Successive mutations in a nanobody against a DUF4124 domain-containing protein

The target is a DUF4124 domain-containing protein from *Massilia glaciei*, possibly one domain of the full sequence, and the binder is a nanobody. Residues are numbered sequentially along each chain.

Target sequence: MKKMLLLCLISMSGFASAADYQCKVYCQSGTTTVTVKADSKEDAAAKVDQQGDQICKNDSKGSASKETMRPEQCSRN

Starting nanobody: QVQLQESGGGLVEAGGSLRLSCLGSGLLSSFNAVGWFRQAPGKEREFVASIFWGVELTNYADSVKGRFTISRDNAKNTVYLQMSSLKPEDTAVYYCAGLDYSGNYVWGQGTQVTVSS

The structures and outcomes described here were all computed by a structure prediction model, and no assay has tested any of them.

The N32T mutant was predicted to bind about as tightly as the starting nanobody, which therefore remained the best design so far. N32 sits in CDR1, where its side chain hydrogen bonded to Q51 and Q54, two polar residues on a helix of the target. T32 kept only a grazing contact with the same pair. Threonine is polar but shorter than asparagine, which may be why the hydrogen bonds were lost. Their loss carried little predicted cost.

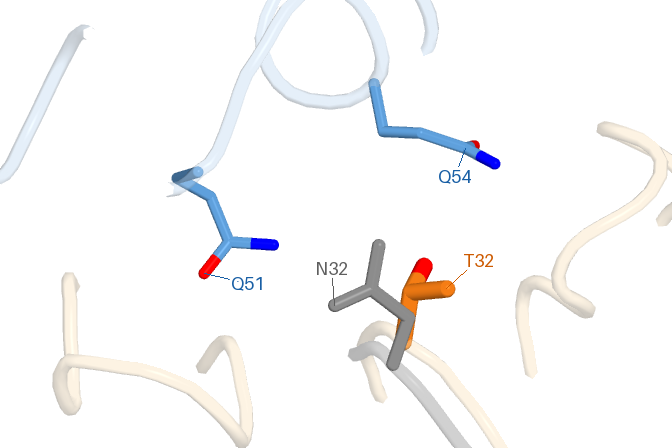
Close-up of N32T with target residues Q51 and Q54; the old side chain is gray, the new one orange and the target's residues blue. Here and below, any dashes link polar atoms that lie close in one sampled model; some don't hold up in repeat predictions, and the text doesn't count them.

If the binder underwent Y105R, its complex with the target was expected to form about as readily as before, and the mutation was not carried forward. Y105, in CDR3, used its side chain to hydrogen bond to the backbone of the target's K57 and D59, and it also lay against K57, D59 and S60. R105 gave up the hydrogen bonds and kept only light contact with K57, N58 and D59. The lost contacts alone would suggest a weaker complex. Arginine's positive charge near the negative D59 may have compensated in part, though the contacts do not establish this.

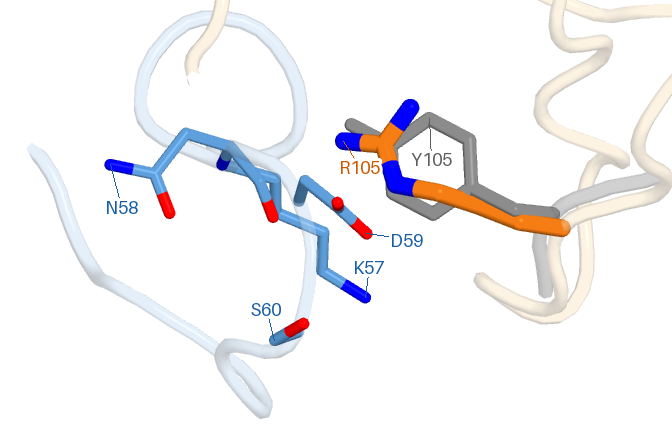
Close-up of Y105R with target residues K57, N58, D59 and S60.

The V55F mutant was built from the same starting nanobody, and toward the target it was predicted to be much the stronger binder. It became the best design so far. Position 55 lies in CDR2. There V55 had rested against K47 of the target, while F55 covered both K47 and Q50. Nearby, the binder's L57 also gained contact with Q51. The larger, aromatic side chain probably helped by covering more of the helix surface than valine could.

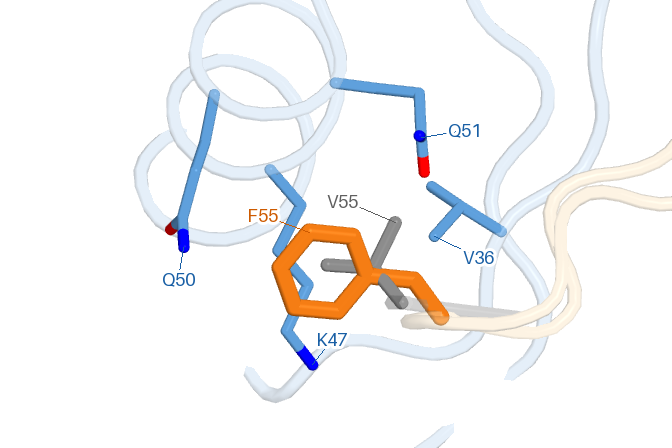
Close-up of V55F with target residues V36, K47, Q50 and Q51.

The S50G mutant, made in the design carrying F55, was predicted to lose affinity, so the best design so far stayed as it was. S50, in CDR2, had hydrogen bonded to N58 of the target. G50 made no steady contact with the target at all. Glycine has no side chain with which to replace the serine hydroxyl, and the loss of this one polar contact is the likeliest reason for the predicted decline.

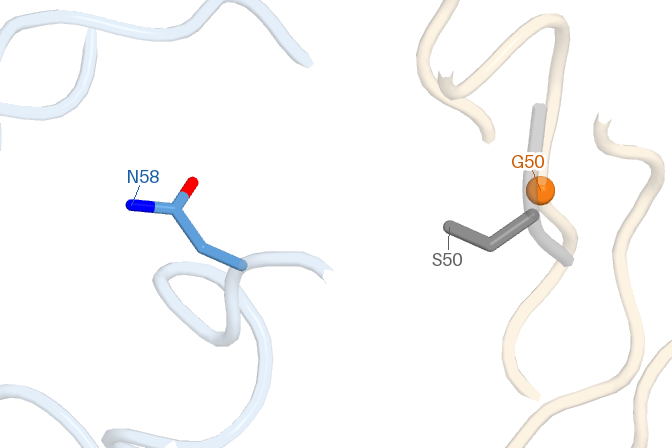
Close-up of S50G with target residue N58.

For L99I, the predicted affinity was badly compromised, and the mutation was dropped. L99 is a CDR3 residue whose side chain lay against Q54 and K57 of the target. In the mutant, the model could not place I99 with any confidence, so its new contacts cannot be read. Leucine and isoleucine are equally hydrophobic and similar in size but branch differently. The position may therefore be sensitive to side-chain shape as well as to hydrophobicity.

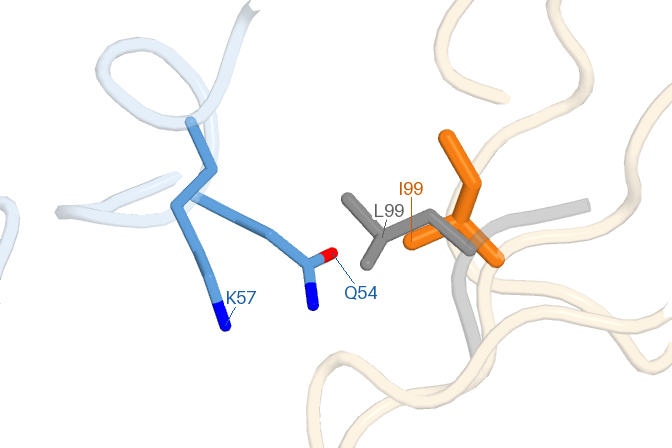
Close-up of L99I with target residues Q54 and K57.

Taken alone, the N32R mutant was predicted to bind the target far less tightly than the best design so far, which was kept. This mutation returned to the CDR1 position where asparagine hydrogen bonded to Q51 and Q54. The model gave no reliable placement for R32. Arginine is much longer than asparagine and carries a positive charge, and either property may be poorly accommodated here. The small, uncharged threonine tried earlier at this position had made little predicted difference.

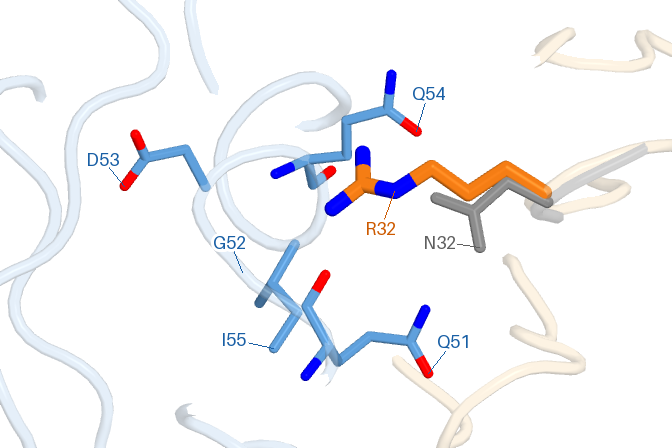
Close-up of N32R, laid onto the earlier design's pose, with target residues Q51, G52, D53, Q54 and I55.

The L57F mutant was probably much looser than the best design so far, according to the prediction, and it was not kept. L57, in CDR2, lay against V34, V36, V48, Q51 and I55 of the target, a largely hydrophobic patch formed by a strand and a helix. F57 kept all of these contacts and added K47. Elsewhere, however, the binder's F47 lost its contact with N58, and N59 lost its contact with V34. The bulkier ring may have fitted the patch only by disturbing its neighbours.

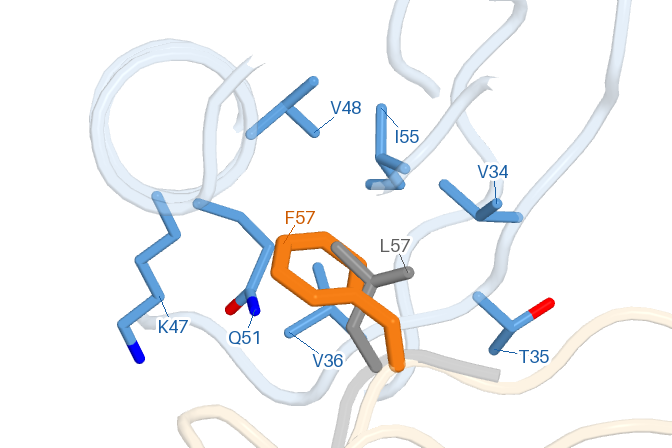
Close-up of L57F with target residues V34, T35, V36, K47, V48, Q51 and I55.

If the binder underwent F52S, its complex with the target was expected to form far less readily, and the best design so far was unchanged. F52, in CDR2, rested against Q51, Q54 and I55 on the target's helix. With serine in its place, the model no longer settled on a trustworthy position for the residue. Serine is small and polar, so it could hardly replace the broad hydrophobic surface of phenylalanine, which is a plausible reason for the large predicted loss.

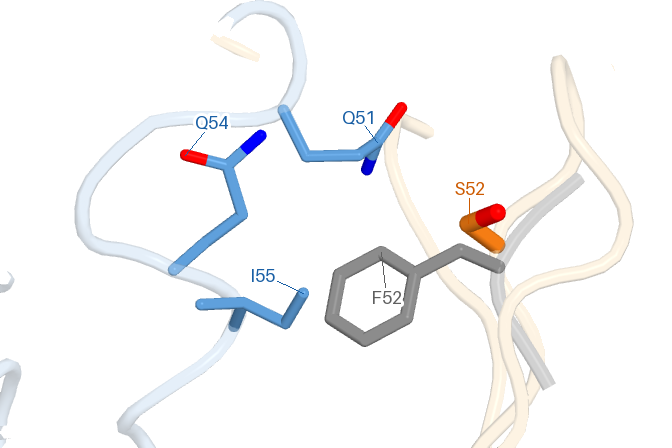
Close-up of F52S with target residues Q51, Q54 and I55.

The F52V mutant was built from the best design so far, still the one carrying F55. Toward the target it was predicted to be much the weaker binder, and F52 was retained. Valine, unlike serine, is hydrophobic, but V52 was not confidently placed either. Hydrophobic character alone thus appears insufficient at this position. Valine's smaller size probably left it unable to cover Q51, Q54 and I55 as the aromatic ring had done.

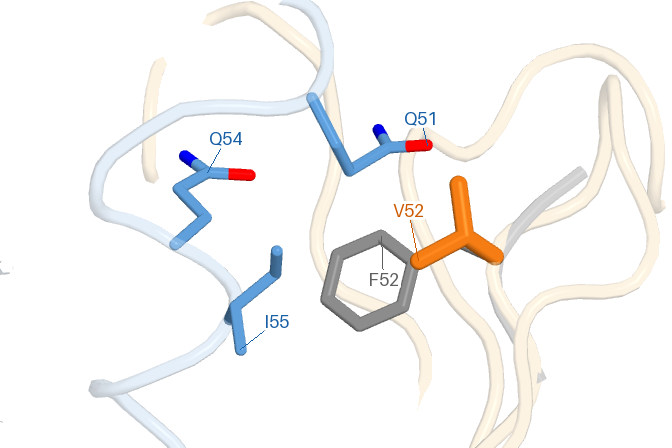
Close-up of F52V, laid onto the earlier design's pose, with target residues Q51, Q54 and I55.

The T58Y mutant was predicted to lose affinity, and it was set aside. T58 lies in CDR2 and formed a hydrogen bond, backbone to backbone, with T35 on a strand of the target. Y58 preserved that bond, and its side chain also came to lie against T35. On contacts alone the mutant should have been no worse, so they do not explain the result. The added bulk of tyrosine may carry a cost that the contacts do not show.

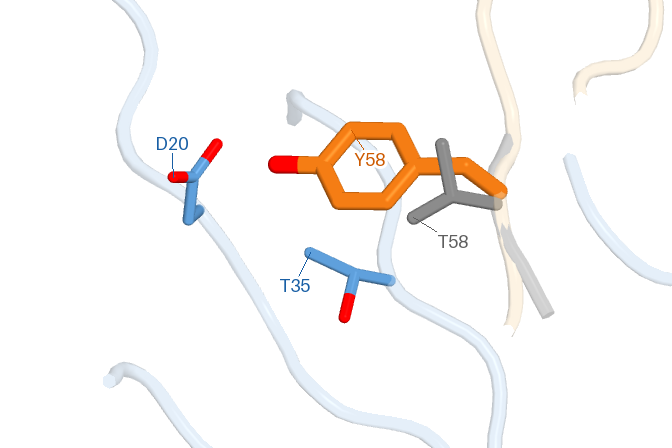
Close-up of T58Y with target residues D20 and T35.

For L57A, the predicted affinity was again severely compromised, and leucine was kept at this position. L57 touched V34, V36, V48, Q51 and I55 of the target, whereas A57 could not be placed with confidence. Alanine is hydrophobic but much smaller than leucine and probably left this patch poorly covered. Since the larger phenylalanine had also been predicted to be much weaker, a side chain of intermediate size seems to suit the site.

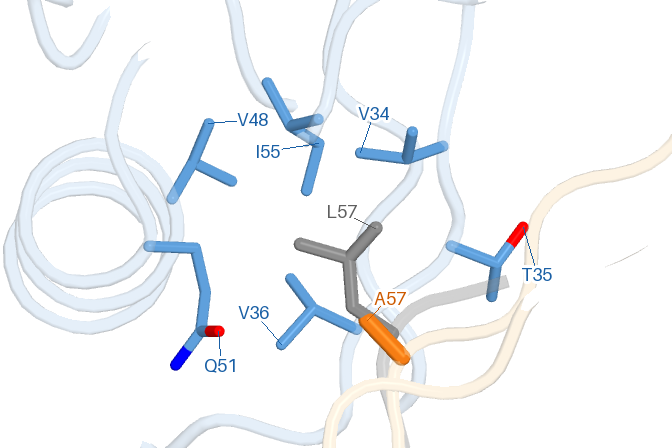
Close-up of L57A with target residues V34, T35, V36, V48, Q51 and I55.

Taken alone, the F52W mutant was predicted to bind the target far less tightly than the best design so far, and it was not carried forward. W52 lay against Q51, Q54 and I55, exactly the residues that F52 had touched. The listed contacts therefore give no explanation for the large decline. Tryptophan is aromatic but larger than phenylalanine, and its extra bulk may be what the site does not accommodate.

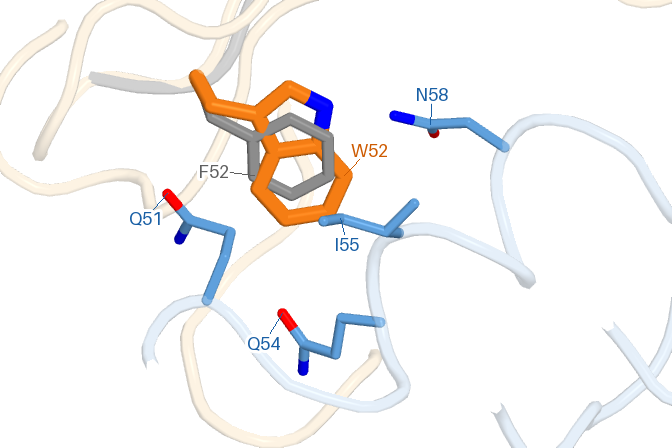
Close-up of F52W with target residues Q51, Q54, I55 and N58.

The N59I mutant was probably tighter than the best design so far, according to the prediction, and it became the new best, now carrying F55 and I59. N59, in CDR2, had hydrogen bonded to T32 and lain against V34 on the target's strand. I59 gave up the hydrogen bond, kept V34 and gained contact with I55 on the helix. A hydrophobic side chain is a natural match for valine and isoleucine, and this probably outweighed the lost polar contact.

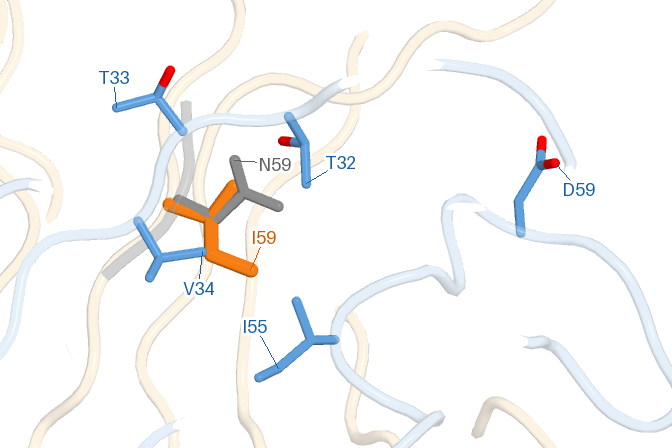
Close-up of N59I with target residues T32, T33, V34, I55 and D59.

If the binder underwent E56N, its complex with the target was expected to form about as readily as before, and the best design so far stood. E56 is a CDR2 residue that made only slight contact with T35 of the target, and N56 did the same. The mutation removed a negative charge, but with so little contact on either side of the change, the charge probably had little to act on.

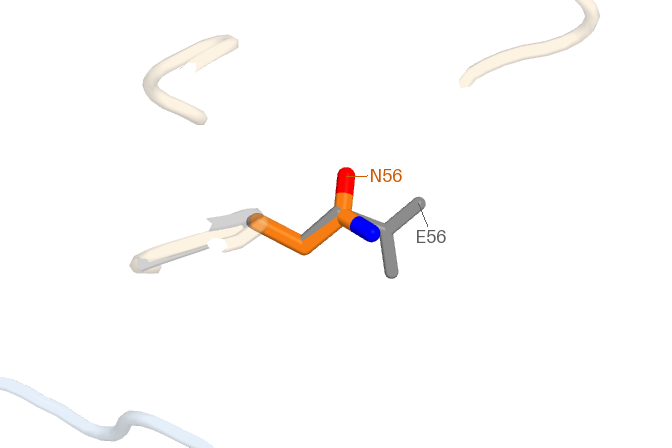
Close-up of E56N, with no target residue near enough to be drawn.

The G103N mutant was built from the design carrying F55 and I59. Toward the target it was predicted to be neither clearly stronger nor clearly weaker, so G103 was kept. This CDR3 glycine had formed a hydrogen bond from its backbone to K57 of the target. N103 instead hydrogen bonded to Q54, while the backbone hydrogen bond from the binder's Y101 to Q54 disappeared. The new polar contact may roughly have offset those that were lost.

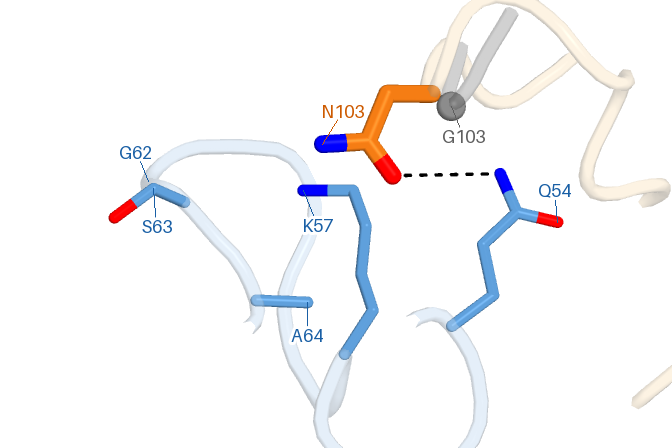
Close-up of G103N with target residues Q54, K57, G62, S63 and A64.

The A33S mutant was predicted to keep its affinity, and the best design so far was again left unchanged. A33 lies in CDR1 and had no steady contact with the target, and S33 had none either. Serine adds only a small hydroxyl group to alanine. A mild change at a residue away from the target's surface would be expected to matter little, in keeping with the prediction.

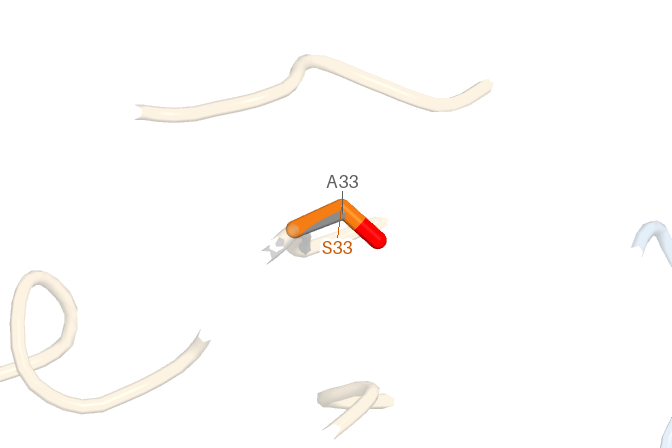
Close-up of A33S, with no target residue near enough to be drawn.

For G54K, the predicted affinity was improved, and the mutation was carried forward alongside F55 and I59. G54, in CDR2, had only grazed Q51 of the target. K54 grazed Q50 and Q51, still without a firm contact. Lysine brings a long, positively charged side chain where there had been none, but contacts this slight do not account for the gain, and its cause remains open.

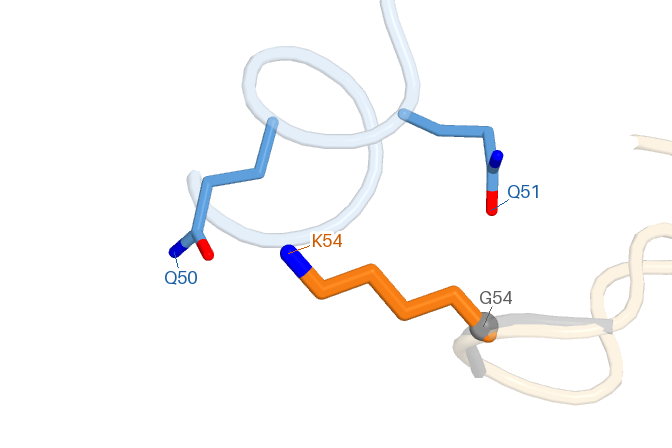
Close-up of G54K with target residues Q50 and Q51.

The best design overall therefore carries V55F, N59I and G54K, and it was predicted to bind far more tightly than the starting nanobody.

Best design: QVQLQESGGGLVEAGGSLRLSCLGSGLLSSFNAVGWFRQAPGKEREFVASIFWKFELTIYADSVKGRFTISRDNAKNTVYLQMSSLKPEDTAVYYCAGLDYSGNYVWGQGTQVTVSS

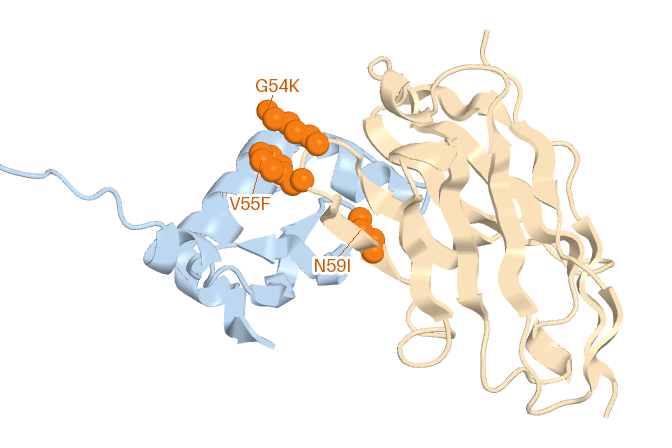
The whole complex, with the target in pale blue, the binder in pale orange and the side chains that differ from the starting nanobody as orange spheres.

The predictions favor a binder that uses CDR2 to cover the hydrophobic patch between the target's strand, at V34 and V36, and its helix, at V48 and I55. Position 57 appears to need leucine, since both the smaller alanine and the larger phenylalanine were predicted to be much weaker. Position 52 appears to need phenylalanine, as serine, valine and tryptophan all fared far worse. At position 59, isoleucine was favored over asparagine, which suggests that hydrophobic contact with V34 and I55 is worth more there than a hydrogen bond to T32. At position 55, phenylalanine was strongly favored over valine, probably because it reaches across K47 and Q50.

Around this patch, the predictions favor keeping S50, which hydrogen bonds to N58, and L99, which lies against Q54 and K57. Threonine was preferred to tyrosine at position 58, although the contacts do not show why. Position 32 tolerated a small polar residue but not arginine. A positive charge is not ruled out everywhere, since lysine at position 54 was favored and arginine at position 105 was tolerated. Positions 33, 56 and 103 each accepted the one substitution tried, so they seem less promising places to seek large gains.

What the predictions advise against is changing the size of the side chains that fill the central patch, in either direction. They also caution against judging a mutation by its contacts alone: F52W and T58Y kept every listed contact and were still predicted to be weaker, while Y105R lost several at little predicted cost.